Minibinder design against a bacterial DUF4145 domain-containing protein

The target was a bacterial DUF4145 domain-containing protein, possibly a single domain of it. The site was a mostly helical surface with an adjoining loop, and it mixed aromatic, aliphatic and charged side chains.

Target sequence: MELHEVYASLEKDLLNQSEIELVLLKGHLILEQAINQHLLRYIDHEKNLDSLSLMFAKKVDLLNALEGSKPNVWQEYTPYIKRINKIRNKLAHQLNFDDYHDELKSWACDVIGYTPKTLNSHTTYRNTVAKAFCFLVGFLLGVCEARKEAAGI

The starting design, an 89-residue minibinder: DDDEDDEDDEDDEDEDRRRFRELVKKIRKLIEELAKKYPGNPFVGFLLIILDLAEEDGDDDDDGDDGLKFLKRLEKWILDIMKIFKGPR

Modelled complex:
């Protein structure tokens, strides 16, 4: 998936999605594509990355290893990326994961840095989750683009 | 017409509204700087989307301080990204 297509997916597929479960599942897929764009700074072709058959969590670990201990502005958000992956995994593996709403609300508020008064309304809940995904995806892609520019690519 | 008194002696509850709107203006300027340096960069369009979402929810009502916290976090990561671009400053 091309980088501009990842941004387009946020606008088209995420921001207009009304079902909370779909926002979570699509947001997680788009977040993985943003991580893939970062990893493609180190791996020449997408098919080479795909051939590694890495799970989401392993992609995050690999990216952290490749970025190293140099000043890394996105490492602050790595715990949020890992948390949403755990929430999505629970949803995928449990027949009756009713607690995901509380975990998802908590995660989204931690990402955006505040808790809206009307968080329990469907519209506010959906918007808050969407904003959290936009924040994480945009931050990852923005760091990716900035590192490409600094390298002259 | 409004006068030159931007510090209007507003009530304390209006101070958070003013701080929020001023921070929105500051962030928008940072996004415009990125747009000038890197024309056609899709990150700029994405930043505008996030800022618009923050403005939709970030009225300076009783929760204005929380809206300011989000905007301050957004400003920080824009500035951090700009440092990676090896831009001036």
């Amino acid at each position: 998936m091309e980088l501009h297509e990842v941004y387009a997916s946020l606008e088209k597929d995420l921001l207009n999605q009304s079902e909370i479960e779909l926002v979570l599942l699509k947001g997680h897929l788009i977040l993985e594509q943003a991580i893939n764009q970062h990893l493609l700074r180190y791996i020449d072709h997408e098919k080479n990355l795909d051939s590694l058959s890495l799970m989401f969590a392993k992609k995050v670990d690999l990216l952290n290893a490749l970025e190293g201990s140099k000043p890394n502005v996105w490492q602050e958000y790595t715990p949020y990326i890992k948390r949403i992956n755990k929430i999505r995994n629970k949803l995928a593996h449990q027949l009756n994961f009713d607690d995901y709403h509380d975990e998802l609300k908590s995660w989204a508020c931690d990402v955006i840095g505040y808790t809206p008064k009307t968080l329990n309304s469907h519209t506010t809940y959906r918007n808050t989750v969407a904003k959290a995904f936009c924040f994480l995806v945009g931050f990852l892609l923005g760091v990716c683009e900035a590192r490409k520019e600094a390298a002259g690519i | 017409d409004d006068d030159e008194d931007d510090e209007d002696d507003e009530d304390d509850e209006d101070e958070d509204r003013r701080r929020f709107r001023e921070l929105v203006k500051k962030i928008r300027k940072l996004i415009e700087e990125l747009a000038k340096k890197y024309p056609g960069n899709p990150f700029v369009g994405f930043l505008l989307i996030i800022l618009d979402l923050a403005e939709e929810d970030g009225d300076d009502d009783d929760d204005g301080d929380d809206g300011l916290k989000f905007l301050k976090r957004l400003e920080k990561w824009i500035l951090d990204i700009m440092k990676i671009f090896k831009g001036p400053r």

None of these binders was made or assayed, so all structures and binding effects are predictions. The starting design had no reliable placement on the target. Each trial applied one or more swaps to the working design, meaning the best design up to that point, and was compared with it. Swaps always refer to binder residues.

Trial 1. D57E, in helix 2 of the binder, left predicted binding about the same. The swap kept the negative charge and lengthened the side chain by one methylene group. Glu57 only grazed target Tyr114, Asn127 and Lys131, apparently too lightly to matter, and the starting design remained the working design.

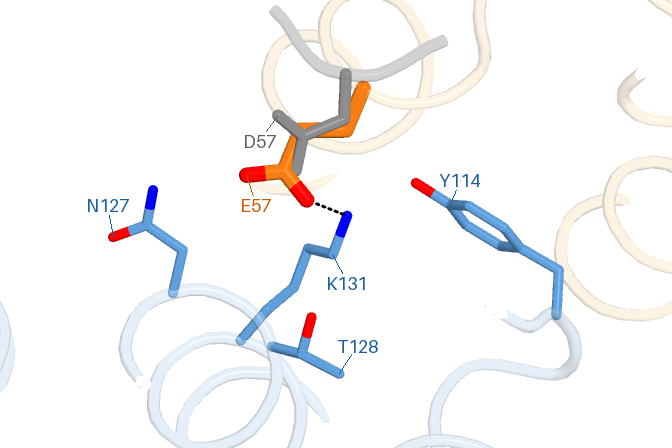
D57E, with the old side chain in gray, the new one in orange, and target Tyr114, Asn127, Thr128 and Lys131 in blue. Only one of the repeated predictions is pictured each time, with dashes for its possible hydrogen bonds; only those that persist from model to model count as bonds in the text.

Trial 2. R73T, L74I and D80K, all in helix 3, together made predicted binding stronger. The binder now had a defined position, in which Lys80 formed a salt bridge with target Glu76, a residue the old aspartate might have repelled. Thr73 brushed target Ile112 and Gly113, while Ile74 made no lasting contact. The charge reversal was a plausible contributor, but no swap was tried alone. All three were carried forward.

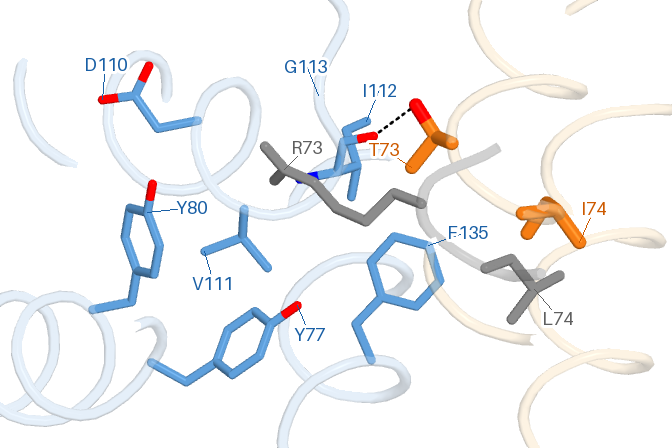
R73T and L74I, shown with target residues including Val111, Ile112, Gly113 and Phe135.

Trial 3. With I49R in helix 2, predicted binding was weaker. Ile49 had made only glancing contact with target Tyr7 and Cys134, yet the arginine variant could not be placed reliably. A long, charged side chain may have been hard to fit beside these largely nonpolar residues. Isoleucine was retained.

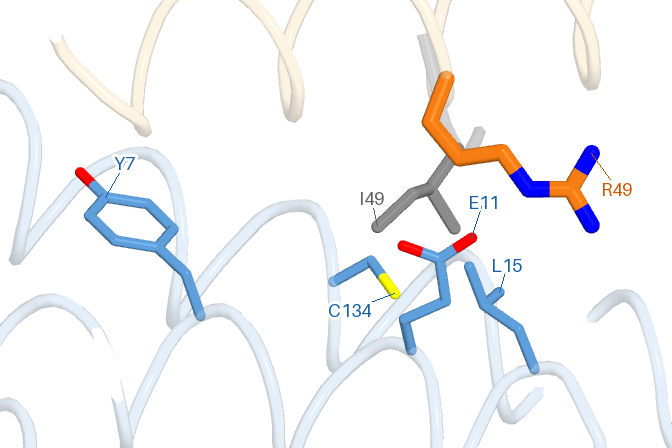
I49R, shown with target Tyr7, Glu11, Leu15 and Cys134.

Trial 4. L53G, also in helix 2, weakened predicted binding. Leu53 had rested against target Asn127, Ala130 and Lys131, and with glycine the binder had no clear position. Glycine removes the packing side chain and tends to destabilize helices, and either effect could have been responsible. The swap was dropped.

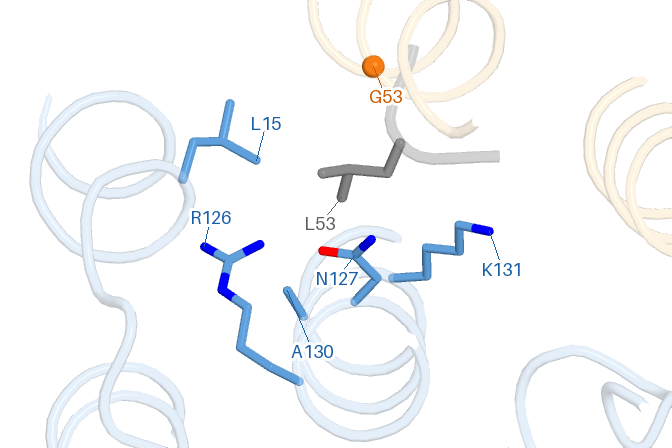
L53G, with target Leu15, Arg126, Asn127, Ala130 and Lys131.

Trial 5. Pairing L53F in helix 2 with I81E in helix 3 gave much weaker predicted binding. Leu53 had lain against target Asn127, Ala130 and Lys131, and Ile81 against target Phe139, but the variant gave no dependable complex. The larger ring may have crowded its neighbors, or the glutamate may have been costly to bury against phenylalanine. The trial did not separate these effects, and neither swap was kept.

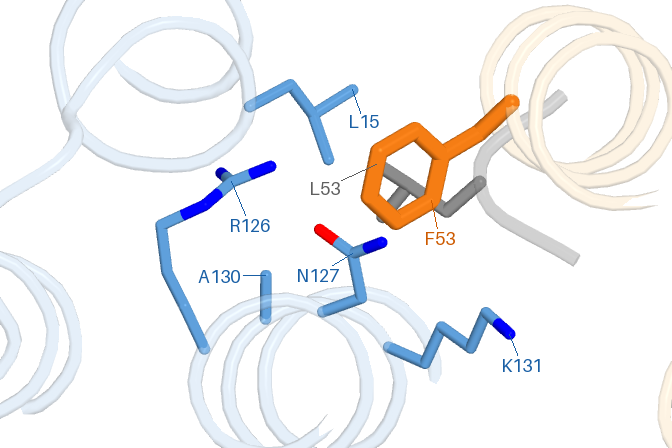
L53F, drawn with target Leu15, Arg126, Asn127, Ala130 and Lys131.

Trial 6. Predicted binding was essentially unchanged by K69M in helix 3. Methionine leaned on target Tyr114 as lysine had, suggesting that this contact did not need a charge. The binder shifted: its Gly40 backbone hydrogen-bonded to target His4, Pro42 met the same histidine, and Phe46 exchanged target Tyr7, Leu10 and Val137 for Glu11. The working design kept Lys69.

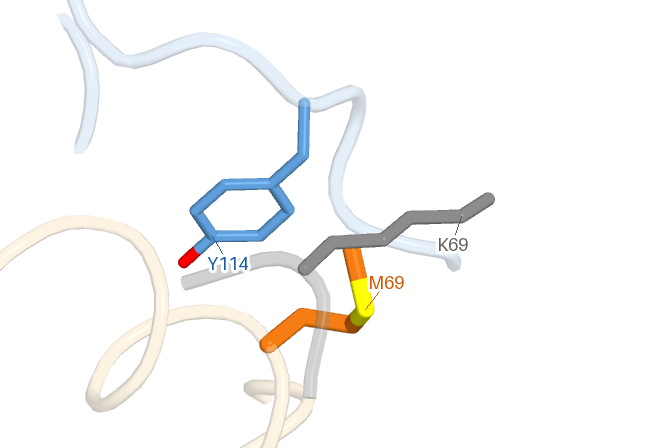
K69M beside target Tyr114.

Trial 7. I84F, in helix 3, strengthened predicted binding. Ile84 had contacted target Val73, Phe139 and Val143, whereas Phe84 lay against target Asn72, Val73 and Phe139 and hydrogen-bonded through its backbone to target Arg147. The binder also moved, bringing Leu47 and Phe70 onto target Phe135 and Thr73 onto target Ile112. In exchange, Phe46 left target Val137 and Gly138, and Ile50 left target Cys134. The larger ring may have helped seat helix 3 along this hydrophobic surface, and the swap joined the working design.

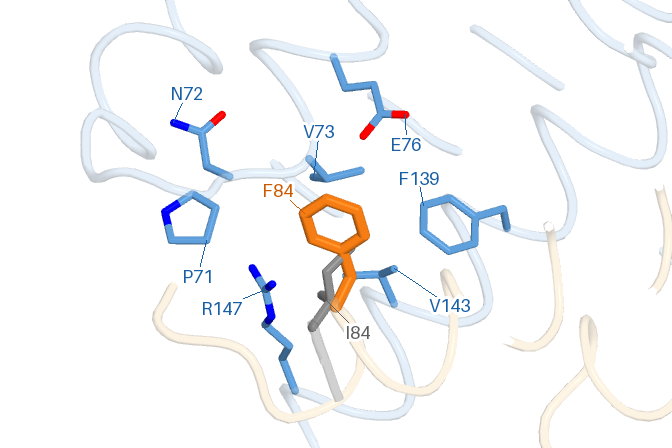
I84F among target residues including Asn72, Val73, Phe139, Val143 and Arg147.

Trial 8. P42A and F46L, both in helix 2, made predicted binding much weaker. Pro42 had sat against target Tyr7 and Glu145, and Phe46 against target Tyr7, Cys134 and Phe135. With the two smaller side chains, the binder found no settled position. Lost ring packing was a likely cause, though it could not be assigned to either swap, and both were discarded.

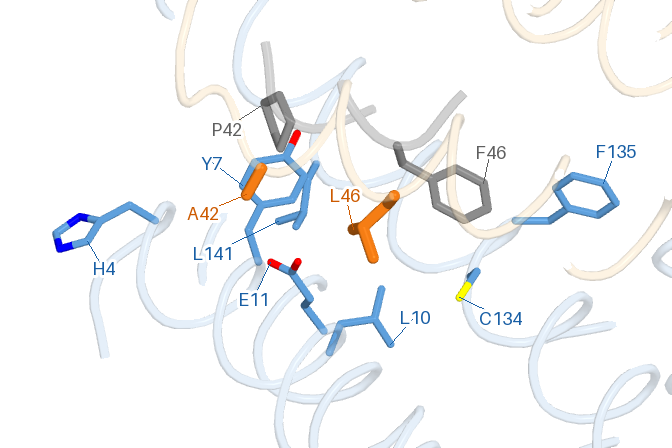
P42A and F46L, with target residues including His4, Tyr7, Cys134 and Phe135.

Trial 9. I49R was tried again, now on the design carrying Phe84, and predicted binding was much weaker. Ile49 had only skimmed target Glu11. Arginine could in principle have paired with that glutamate, but once more no reliable complex emerged. So light a contact did not explain the size of the loss. Ile49 stayed.

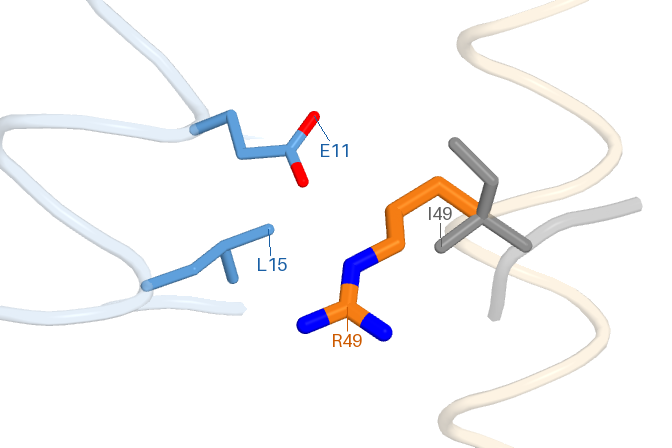
I49R, shown with target Glu11 and Leu15.

Trial 10. The helix 3 swaps K69Y, F84L and F85Y greatly weakened predicted binding. Lys69 had contacted target Tyr114, Phe84 the patch around target Val73, and Phe85 target Phe139, Gly142, Val143 and Ala146. The variant's placement was uncertain. Losing the ring at 84, adding a hydroxyl against a nonpolar patch at 85, or adding bulk at 69 could each have contributed. None was adopted.

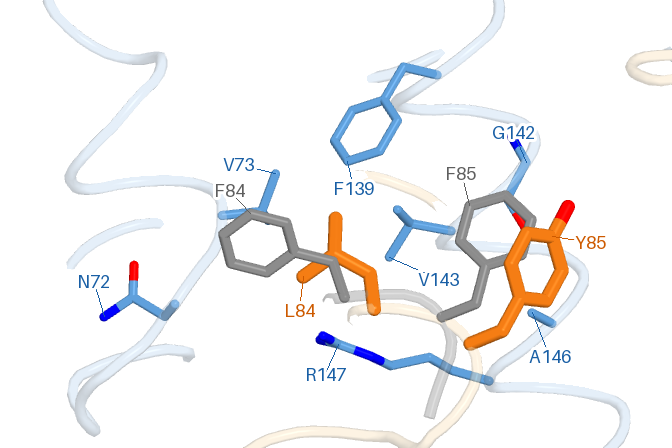
F84L and F85Y laid onto the earlier design's pose, with target residues including Val73, Phe139, Val143 and Ala146.

Trial 11. Much weaker predicted binding followed F43I in helix 2 and F85T in helix 3. Phe43 had covered target Phe135, Gly138 and Phe139, and Phe85 the next turns of that target helix, around Gly142. Glycines leave shallow hollows that can suit flat rings, and the shorter, branched replacements probably filled them poorly, although their separate effects were unknown. The binder lost its defined position, and the pair was dropped.

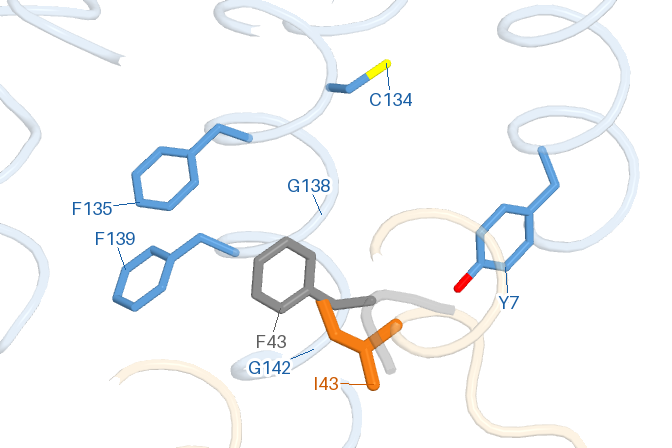
F43I, with target residues including Phe135, Gly138 and Phe139.

Trial 12. F85R on its own made predicted binding much weaker. It put a charged group where phenylalanine had covered target Phe139, Gly142, Val143 and Ala146, and no trustworthy placement remained. This single swap suggested that the nonpolar patch favored a hydrophobic partner. Phe85 was retained.

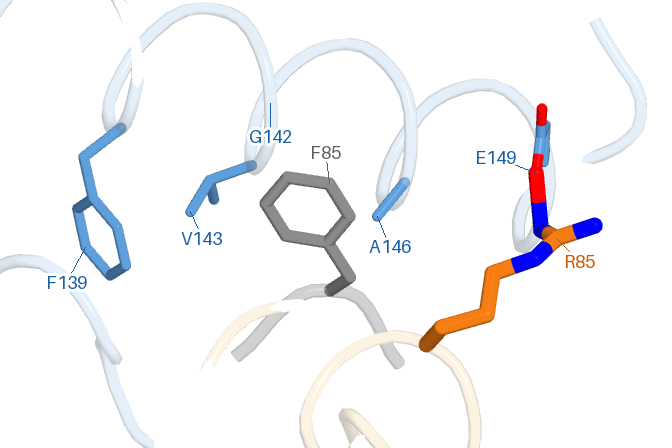
F85R, with target Phe139, Gly142, Val143, Ala146 and Glu149.

Trial 13. When F85S was combined with R89E at the binder's C-terminus, predicted binding was much weaker. Arg89 had made no consistent contact, while small, polar serine took away the ring that had spanned target Phe139 to Ala146. The variant could not be positioned with confidence. This fitted the other swaps at 85, though the charge reversal at 89 may also have mattered. Neither was kept.

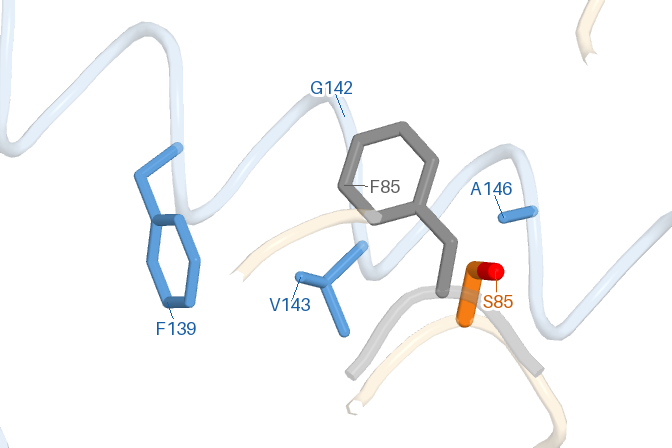
F85S, with target Phe139, Gly142, Val143 and Ala146.

Trial 14. P42M in helix 2 and D66S in helix 3 sharply weakened predicted binding. Pro42 had touched target Tyr7 and Glu145. Asp66 had lain along the target loop at Tyr114, Pro116 and Lys117, hydrogen-bonding to the Lys117 backbone. The variant had no clear binding position, perhaps because serine fell short of the loop or because flexible methionine fitted less well than compact proline. Both swaps were set aside.

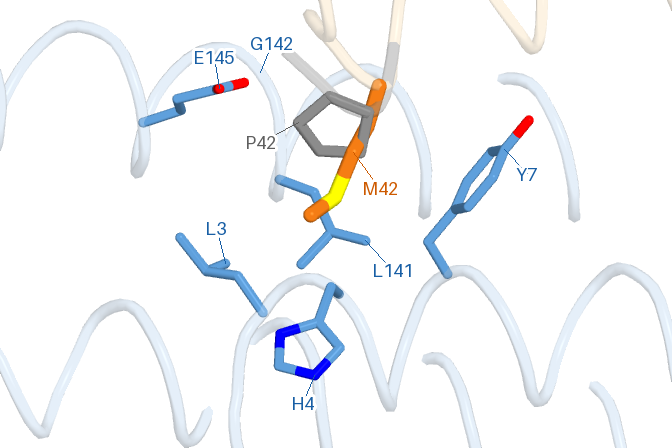
P42M, with target residues including His4, Tyr7, Leu141 and Glu145.

Trial 15. Predicted binding was stronger with D66E in helix 3. Glu66 preserved the hydrogen bond to the backbone of target Lys117 and the packing against Pro116 and Lys117, but no longer met target Tyr114. The longer acid may have reached the loop with less strain, although the contacts alone did not explain the gain. The swap was carried forward.

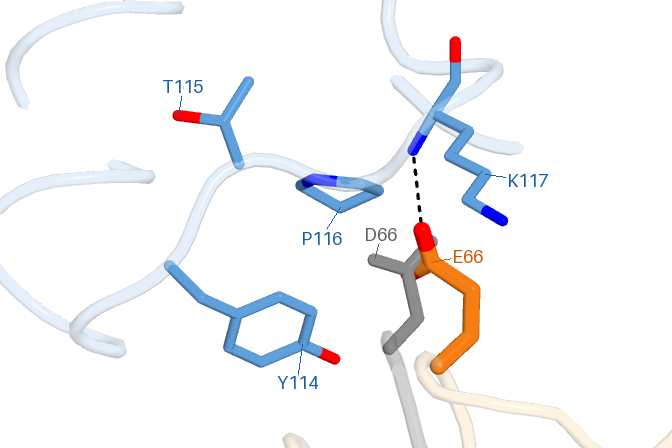
D66E beside target Tyr114, Thr115, Pro116 and Lys117.

Trial 16. Y38H in a binder loop and P88L at the end of helix 3 gave stronger predicted binding. Neither old residue had held a steady contact. His38 now brushed target Glu149, and Leu88 settled against target Ala146. Elsewhere, Ile49 gained target Ala8, and Phe84 packed against target Arg147 while leaving Phe139. Leucine may have extended the hydrophobic face and steadied the helix end, but its effect was not isolated. Both swaps entered the working design.

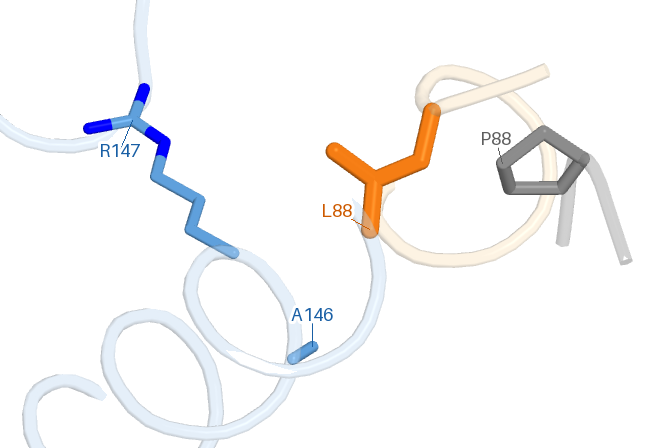
P88L, with the old binder laid onto the new pose beside target Ala146 and Arg147.

Trial 17. W77H, in helix 3, left predicted binding much weaker. The binder's Trp77 had spanned target Tyr77, Val111, Phe135 and Phe139, of which histidine reached only Phe135. The binder shifted, with Pro42 gaining target Gly142, Phe46 trading target Glu11 and Phe135 for Tyr7 and Leu10, and Ile49 losing target Ala8. The smaller, more polar ring apparently could not fill this hydrophobic region, and tryptophan stayed.

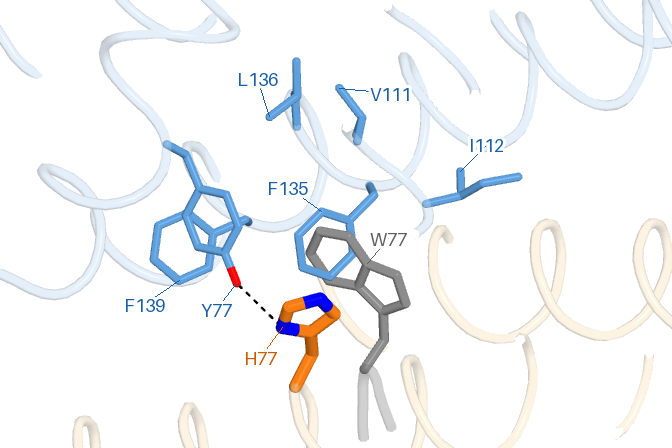
W77H among target Tyr77, Val111, Ile112, Phe135, Leu136 and Phe139.

Trial 18. E66D and F85R, both in helix 3, produced much weaker predicted binding. Asp66 kept the hydrogen bond to the backbone of target Lys117, while its packing moved from Lys117 to Pro116. Arg85 touched target Ala146, as Phe85 had, and added a salt bridge to target Glu149. Binder Asn41 left target Gly142 to hydrogen-bond with Glu149, Pro42 lost target Leu141, and Pro42 and Phe43 both met target Tyr7. Trials 12 and 15 suggested that each swap carried a cost, which the new polar contacts seemingly did not repay. Neither was kept.

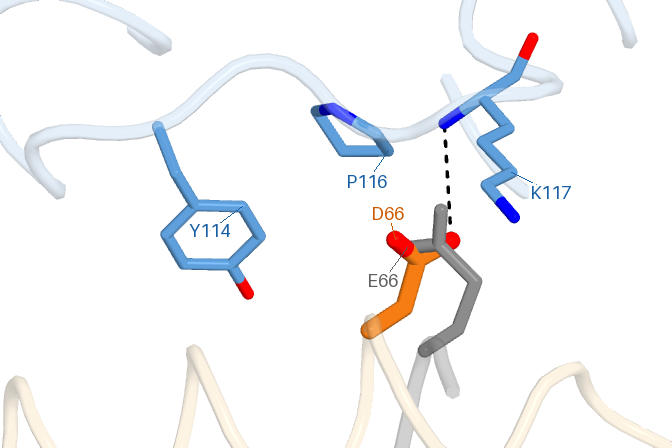
E66D beside target Tyr114, Pro116 and Lys117.

The best design overall came from trial 16 and carried Y38H, D66E, R73T, L74I, D80K, I84F and P88L. Its predicted binding was much stronger than that of the starting design, and its interface was modelled with confidence.

Final sequence: DDDEDDEDDEDDEDEDRRRFRELVKKIRKLIEELAKKHPGNPFVGFLLIILDLAEEDGDDDDDGDEGLKFLKTIEKWILKIMKFFKGLR

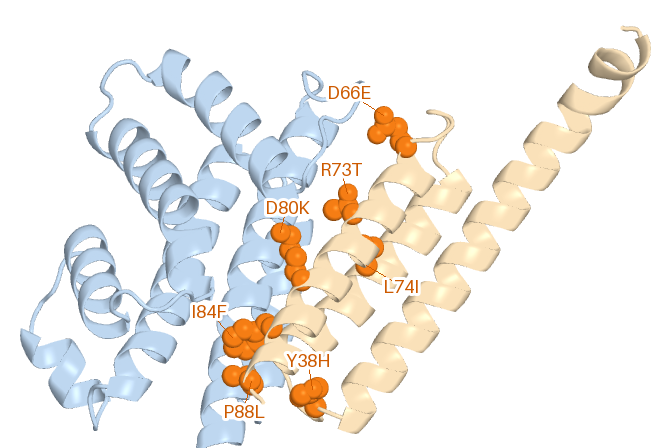
The whole final complex, with the target in pale blue, the binder in pale orange, and side chains that differ from the start as orange spheres.

The predictions favored a broad hydrophobic face, formed by binder helices 2 and 3 and centered on target Phe135 and Phe139. Single swaps supported large aromatic side chains at three binder positions: Trp77, Phe84 and Phe85. Binder Phe43, Phe46, Ile50, Phe70, Thr73 and Ile81 completed the central packing, though none was varied alone. Around them, the favored binder had compact Pro42, aliphatic side chains at 49, 53 and 88, and hydrogen bonds from Asn41 and Glu66 to the target backbone. Glutamate was preferred to aspartate at 66, while position 69 accepted lysine or methionine. Lys80 ended against target Phe139, without its earlier salt bridge.

The swaps to avoid, as predicted, were arginine at 49 or 85, glycine at 53 and histidine at 77, along with combinations that shrank the interface phenylalanines or placed an acid at 81. Overall, the predictions favored keeping the aromatic center intact and placing hydrogen bonds at its edges.